Engineer: The target is a chemotaxis protein from Leptospira, possibly a single domain of it: MTSKNPIDTVKLLDDIKKTATQVLKKDVSTYSGFSEKQLKDIAKQAAELQAGIIKGEVSKESEEYFSQGIKDMTVNFANTLEGLALVTVEKLWNAIVDVVWEAVEKGIGASLPKPK

The starting minibinder is: MSKKRKIKRLIRQLETLKREVKFRLSNLKSKFRKLLRYLRRRIRRSKSKRDKNRIEAQIKFVQRQFKRLSSQYISLRNFFNNEARRYRRRIRR

Here is the predicted structure of the unmutated complex.
């Protein structure tokens, strides 16, 4: 089985930053190094999930677990910004999940249920 | 609102976020244990060495994701603790 569009984690990180900047109307690339690492971890997790699905290392029963894991990472990023008194977070994690899911689905050629 | 009351509000917000981290980590551990139990049952039911190897790879993948996310939650708790400590020092001066 071959991947049609493997995730480039550098490009995905940039896409996540652009989306967060658009939602926040503030440039997130200037936030603390802790927040940057959180976004890097999200991009890495997405790439690992895509590769794992292609290799058959992700069972159907575990897809929700991984979906929820990526949501948790995006909520953690949003809560970090809330703890810095920078944002209300209601739309931020949803927008980031949308960017990540588009990249994962493109590479596996199939729909993946988003976390609730 | 006064500067001191704003800082006290931020401290309460940070403590609330810390409690949320604890709750979410507990939920993660519970879901992880249930998924591992399921996958281990799948190994026992598997018919071939190829199926057993595939499910073992699935278990390793779940364990790796759990380690990364739990580590991230621990780091976030520490971050909120440090921020709250910094603000508490401000209102004591």
């Amino acid at each position: 089985m071959t991947s049609k569009n493997p995730i480039d984690t550098v490009k995905l990180l940039d896409d996540i930053k652009k989306t967060a900047t658009q939602v926040l109307k503030k440039d997130v690339s200037t936030y603390s190094g802790f927040s940057e690492k959180q976004l890097k971890d999200i991009a890495k997790q997405a790439a690992e999930l895509q590769a794992g699905i292609i290799k058959g290392e992700v069972s159907k029963e575990s897809e929700e677990y991984f979906s929820q894991g990526i949501k948790d990472m995006t909520v953690n990023f949003a809560n970090t910004l809330e703890g810095l008194a920078l944002v209300t977070v209601e739309k931020l994690w949803n927008a980031i999940v949308d960017v990540v899911w588009e990249a994962v689905e493109k590479g596996i050629g199939a729909s993946l249920p988003k976390p609730k | 609102m006064s500067k001191k009351r704003k800082i006290k509000r931020l401290i309460r917000q940070l403590e609330t976020l810390k409690r949320e981290v604890k709750f979410r980590l507990s939920n993660l551990k519970s879901k992880f244990r249930k998924l591992l139990r399921y996958l281990r049952r799948r190994i026992r039911r598997s018919k071939s060495k190829r199926d057993k190897n595939r499910i073992e790879a699935q278990i390793k993948f779940v364990q790796r994701q759990f380690k990364r996310l739990s580590s991230q939650y621990i780091s976030l708790r520490n971050f909120f603790n440090n921020e709250a400590r910094r603000y508490r020092r401000r209102i004591r001066r």

Analyst: All structures and binding effects here come from computation rather than measurement.

Engineer: What does R54K+Q58R+R64M+Y73K do, in the binder's second helix?

Analyst: It is predicted to weaken binding greatly. Gln58 hydrogen-bonds to the target's Gly56 backbone and Tyr73 to its Asp72, while Arg54 and Arg64 contribute little contact. The variant has no reliable placement, so the damage cannot be localized.

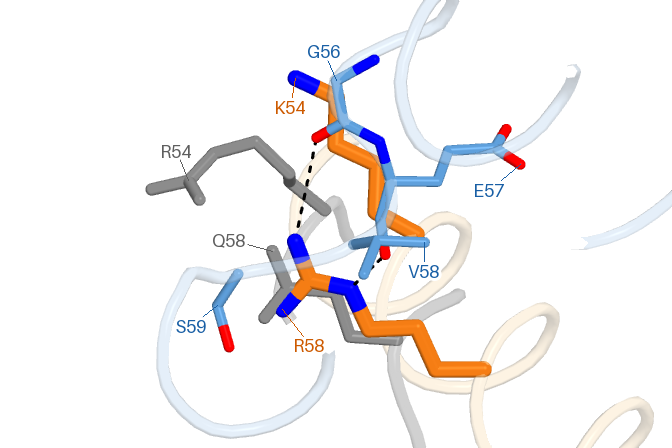
Q58R and R54K near target Gly56, Glu57, Val58 and Ser59, with old side chains gray, new ones orange and target residues blue. The close-ups each come from a single predicted structure, whose polar contacts are dashed; the description keeps to bonds found in a majority of the models.

Engineer: And R24I+K31W+F61N+Y73S?

Analyst: Predicted affinity is far lower, with no trustworthy pose. Removing first-helix Arg24's salt bridge to target Asp72, or second-helix Phe61's packing against target Val58 and Phe66, could each be costly.

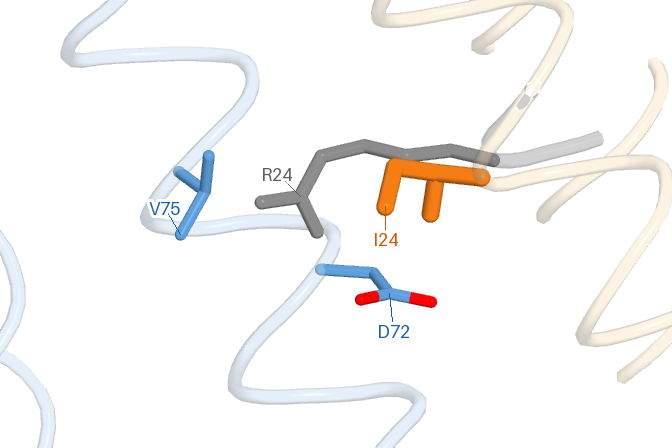
R24I near target Asp72 and Val75, with the variant laid onto the earlier design's pose.

Engineer: What about Q58Y+F79Y?

Analyst: That ranks far lower, its placement again uncertain. Tyrosine may crowd the target loop beside Gln58, or put a hydroxyl where Phe79 meets the target's nonpolar Phe34 and Leu84.

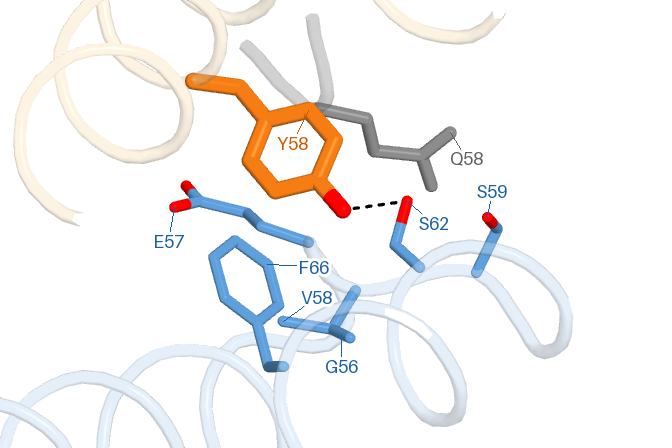
Q58Y beside target Gly56, Glu57, Val58, Ser59, Ser62 and Phe66.

Engineer: How does R24H+F61G+L69M+F79L fare?

Analyst: It ranks far lower. Met69 keeps leucine's contacts with target Gly69 and Met73, but the Arg24 salt bridge and most packing from both phenylalanines disappear. The binder shifts, plausibly for lack of those anchors.

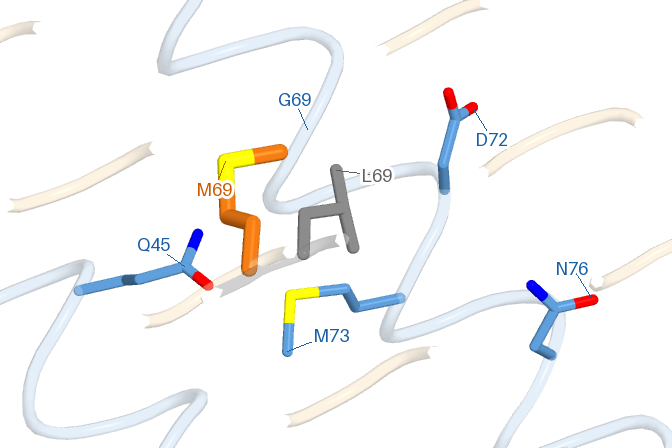
L69M among target Gln45, Gly69, Asp72, Met73 and Asn76.

Engineer: What happens with L28F+R68M?

Analyst: Predicted affinity is about unchanged, so the start remains the reference. Phe28 loses leucine's contact with target Tyr65, and Met68 gives up arginine's hydrogen bond to target Gln45 and salt bridge to Glu48. The contacts don't explain why this is tolerated.

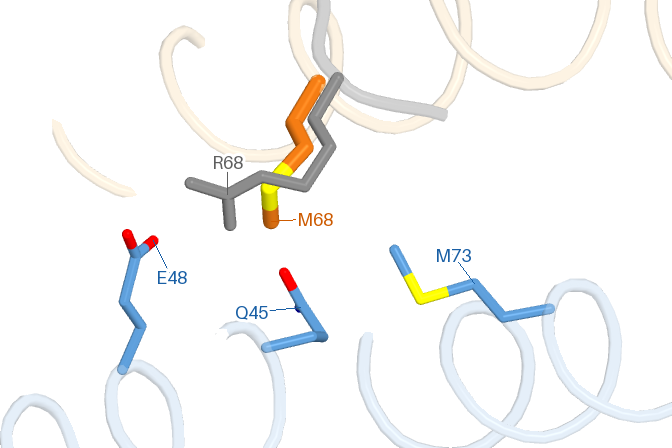
R68M near target Gln45, Glu48 and Met73.

Engineer: And R68S alone?

Analyst: It is predicted to weaken binding. Serine still hydrogen-bonds to target Gln45 but no longer reaches Glu48 or Met73. Since methionine was tolerated alongside L28F, side-chain length may matter more than charge.

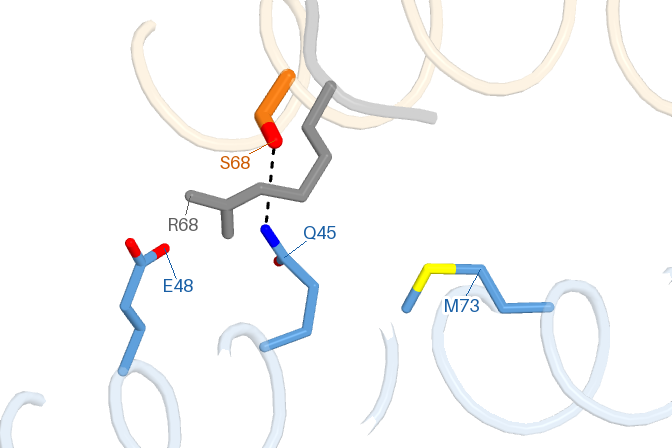
R68S near target Gln45, Glu48 and Met73.

Engineer: What does L28R do in the first helix?

Analyst: It is predicted to strengthen binding and becomes the reference. Leucine rested against target Tyr65, whereas arginine lies along Gln68 and forms a salt bridge with Asp72. That charge pairing probably outweighs the loss of binder Tyr73's hydrogen bond to the same aspartate.

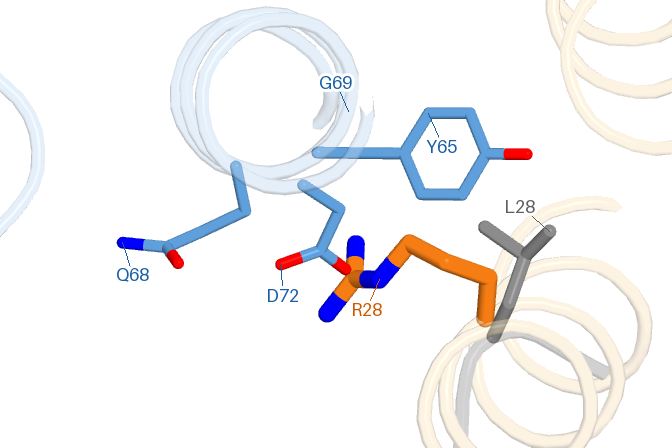
L28R beside target Tyr65, Gln68, Gly69 and Asp72.

Engineer: What about R28Q+F80Y?

Analyst: It ranks about level and is not kept. Gln28 replaces the salt bridge to target Asp72 with a hydrogen bond, while second-helix Tyr80 adds one to target Thr80. Either both changes are mild or they offset each other.

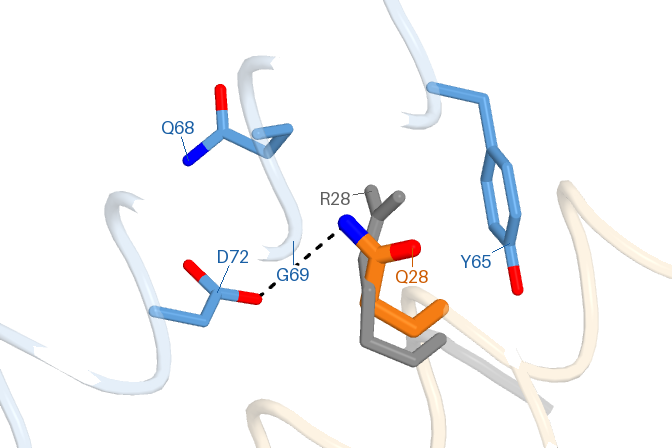
R28Q beside target Tyr65, Gln68, Gly69 and Asp72.

Engineer: And Q65W+F80Y?

Analyst: Predicted affinity is higher, making this the reference. In the second helix, Gln65 touched target Gln45, Tyr65 and Phe66. Tryptophan extends that to Glu48, Gly69 and Ile70, and hydrogen-bonds to the Gln45 backbone. Its broad ring plausibly fills space beside the glycine, though Tyr80 again bonds to target Thr80 and may share the credit.

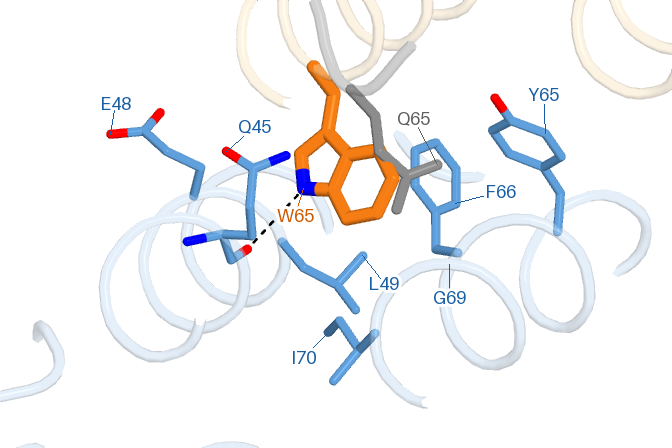
Q65W among target Gln45, Glu48, Leu49, Tyr65, Phe66, Gly69 and Ile70.

Engineer: How about L69Y+Q72S?

Analyst: Predicted binding hardly moves, and the reference stays. Tyr69 adds packing against target Asp72, and Ser72 hydrogen-bonds to target Asp41. But serine no longer touches Gln45 and binder Trp65 loses some packing, perhaps cancelling the gains.

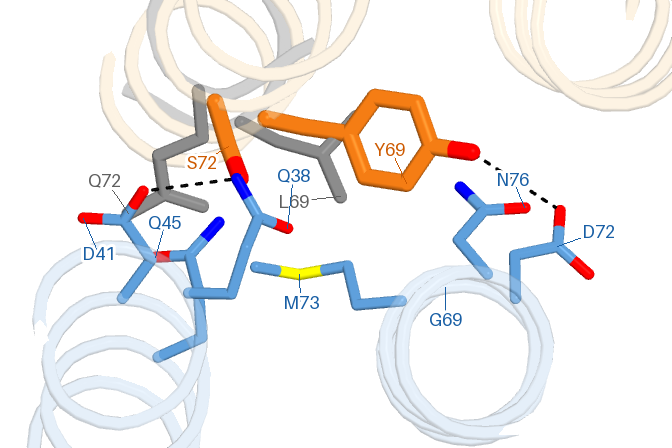
L69Y and Q72S near target Gln38, Asp41, Gln45, Gly69, Asp72, Met73 and Asn76.

Engineer: What comes of L17T+W65V+Y73M+S75K?

Analyst: It is predicted to weaken binding sharply. Thr17 still touches target Asn79, Met73 trades target Asn76 for Asp72, and Lys75 finds no steady partner. Val65 retains only target Phe66 from tryptophan's broad footprint, the likeliest cause, although this step doesn't isolate it.

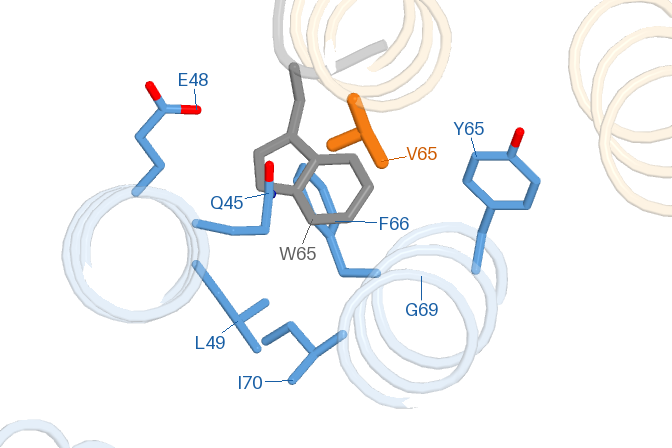
W65V among target Gln45, Glu48, Leu49, Tyr65, Phe66, Gly69 and Ile70.

Engineer: And Q72S+F79Q?

Analyst: The ranking is much the same, so neither is kept. Ser72 again bonds to target Asp41. Gln79 keeps contact with target Phe34 while losing Leu84, suggesting this position needn't be aromatic.

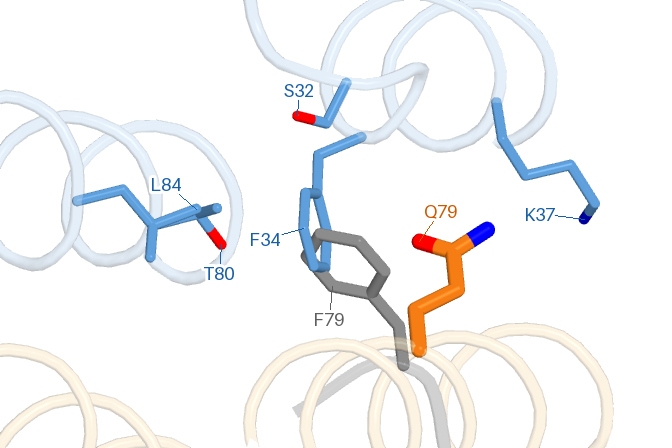
F79Q near target Ser32, Phe34, Lys37, Thr80 and Leu84.

Engineer: What about R9M+L17R+A57Y+R64Y?

Analyst: Predicted affinity stays similar, and the reference holds. Binder positions 9 and 57 make little contact either way, and Arg17 touches target Asn79 as leucine did. Tyr64 exchanges a salt bridge with target Glu57 for a hydrogen bond to Glu48, apparently an even trade.

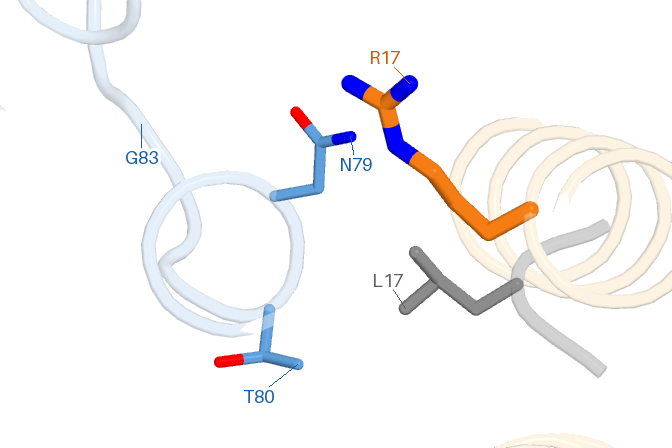
L17R near target Asn79, Thr80 and Gly83.

Engineer: How does L17H+R24Q+L69Y+Y73M fare?

Analyst: It ranks higher and becomes the reference. His17 preserves contact with target Asn79. Gln24 packs against target Asp72 and hydrogen-bonds to Asn76, as arginine did in the previous reference. Unlike leucine, Tyr69 hydrogen-bonds to Asp72, while binder Met73 gives up tyrosine's bond to Asn76. Tyr69 lacked its bond when paired with Q72S, so its neighbors may make room for it here, but no single substitution can be credited.

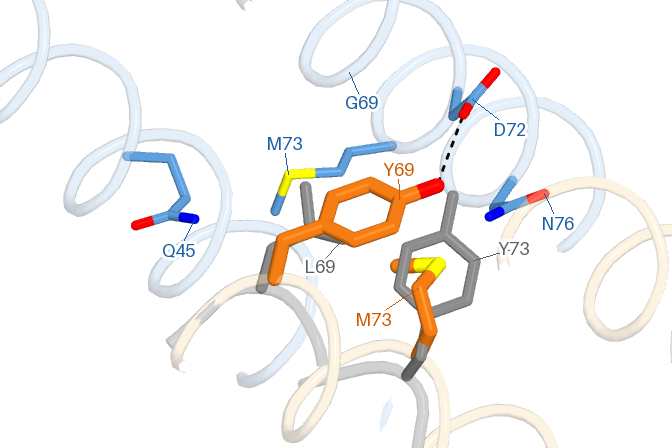
L69Y and Y73M near target Gln45, Gly69, Asp72, Met73 and Asn76.

Engineer: What does Q24N+R28L+K31L+F66I do?

Analyst: Predicted affinity is much lower. Leu31 still touches target Tyr65, and binder position 66 had little contact to lose. However, Asn24 no longer reaches target Asp72, and Leu28 forfeits both the salt bridge to it and backbone hydrogen bonding with Tyr65. Losing those polar links probably matters most.

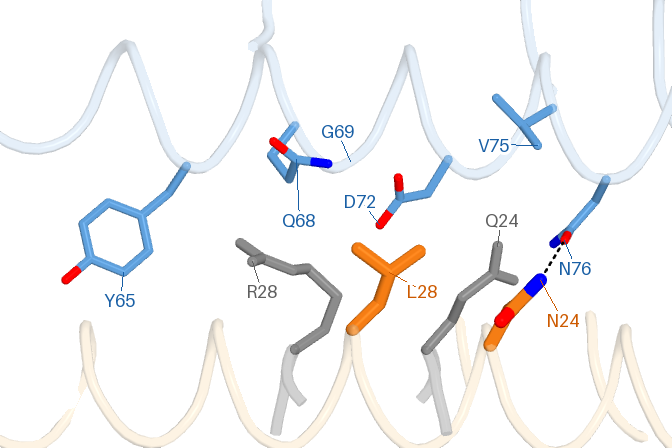
R28L and Q24N near target Tyr65, Gln68, Gly69, Asp72, Val75 and Asn76.

Engineer: And F79I alone?

Analyst: It ranks about the same and is not adopted. Isoleucine loses the contact with target Phe34, as do binder Ser75 and Leu76, while binder Tyr87 gains a hydrogen bond to target Glu82. This end of the interface seems adaptable.

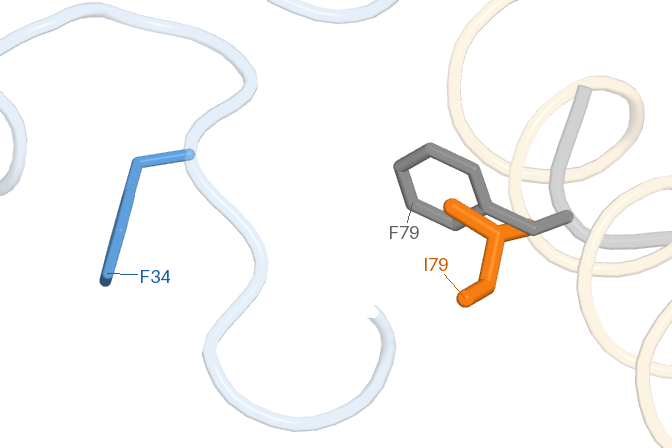
F79I beside target Phe34.

Engineer: What about Q24G+F32M+L35A+F61Y?

Analyst: That is predicted to weaken binding greatly. Met32 keeps contact with target Tyr65, and Tyr61 adds hydrogen bonds to the target's Glu48 and Leu49 backbone. But Gly24 and Ala35 lose their target contacts, and binder Tyr69's bond to Asp72 goes too. Lost packing is a likely cause, and glycine may also destabilize the first helix.

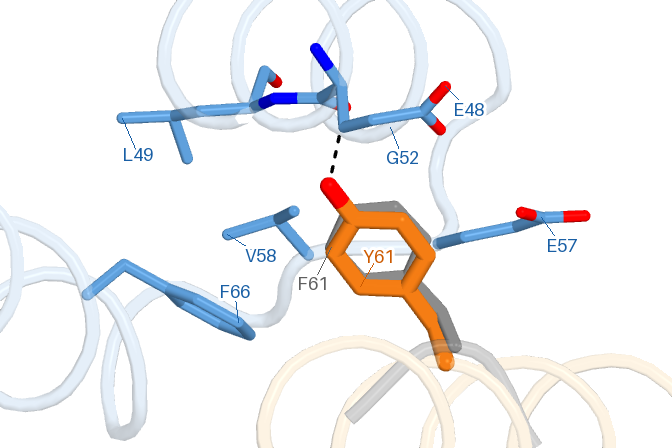
F61Y among target Glu48, Leu49, Gly52, Glu57, Val58 and Phe66.

Engineer: Which design is best overall?

Analyst: The one carrying L17H+R24Q+L28R+Q65W+L69Y+Y73M+F80Y, which ranks far higher than the start and has a confidently predicted interface: MSKKRKIKRLIRQLETHKREVKFQLSNRKSKFRKLLRYLRRRIRRSKSKRDKNRIEAQIKFVQRWFKRYSSQMISLRNFYNNEARRYRRRIRR

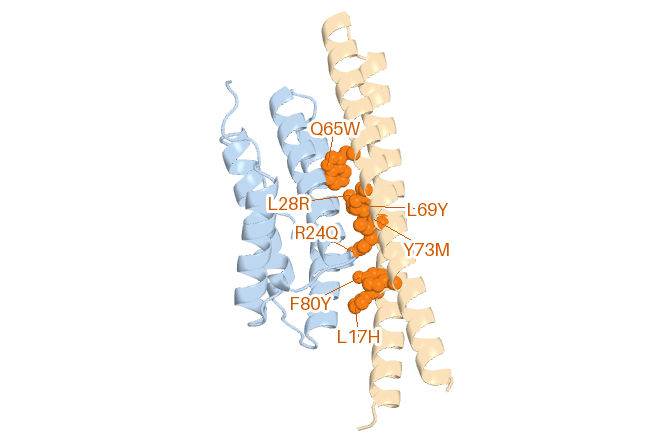
The whole final complex, with the target pale blue, the binder pale orange and side chains that differ from the start as orange spheres.

Engineer: So what does this target want from a binder?

Analyst: The predictions favor large aromatics on the second helix: Trp65 across target Gln45, Phe66, Gly69 and Ile70, and Phe61 against target Gly52, Val58 and Phe66. They also favor polar partners for target Asp72, with Arg28 supplying a salt bridge, Tyr69 a hydrogen bond, and Gln24 spanning it and Asn76. Arg28 has the clearest support, having been changed alone.

Binder Lys31, Phe32 and Leu35 cover target Tyr65, and position 68 seems to need a long side chain near target Gln45 and Glu48. Binder positions 17, 72 and 79 appear more forgiving. Avoid shrinking position 68 to serine, and be wary of small residues at 24, 35, 61 and 65 or a return to leucine at 28, although those were disfavored only in combinations.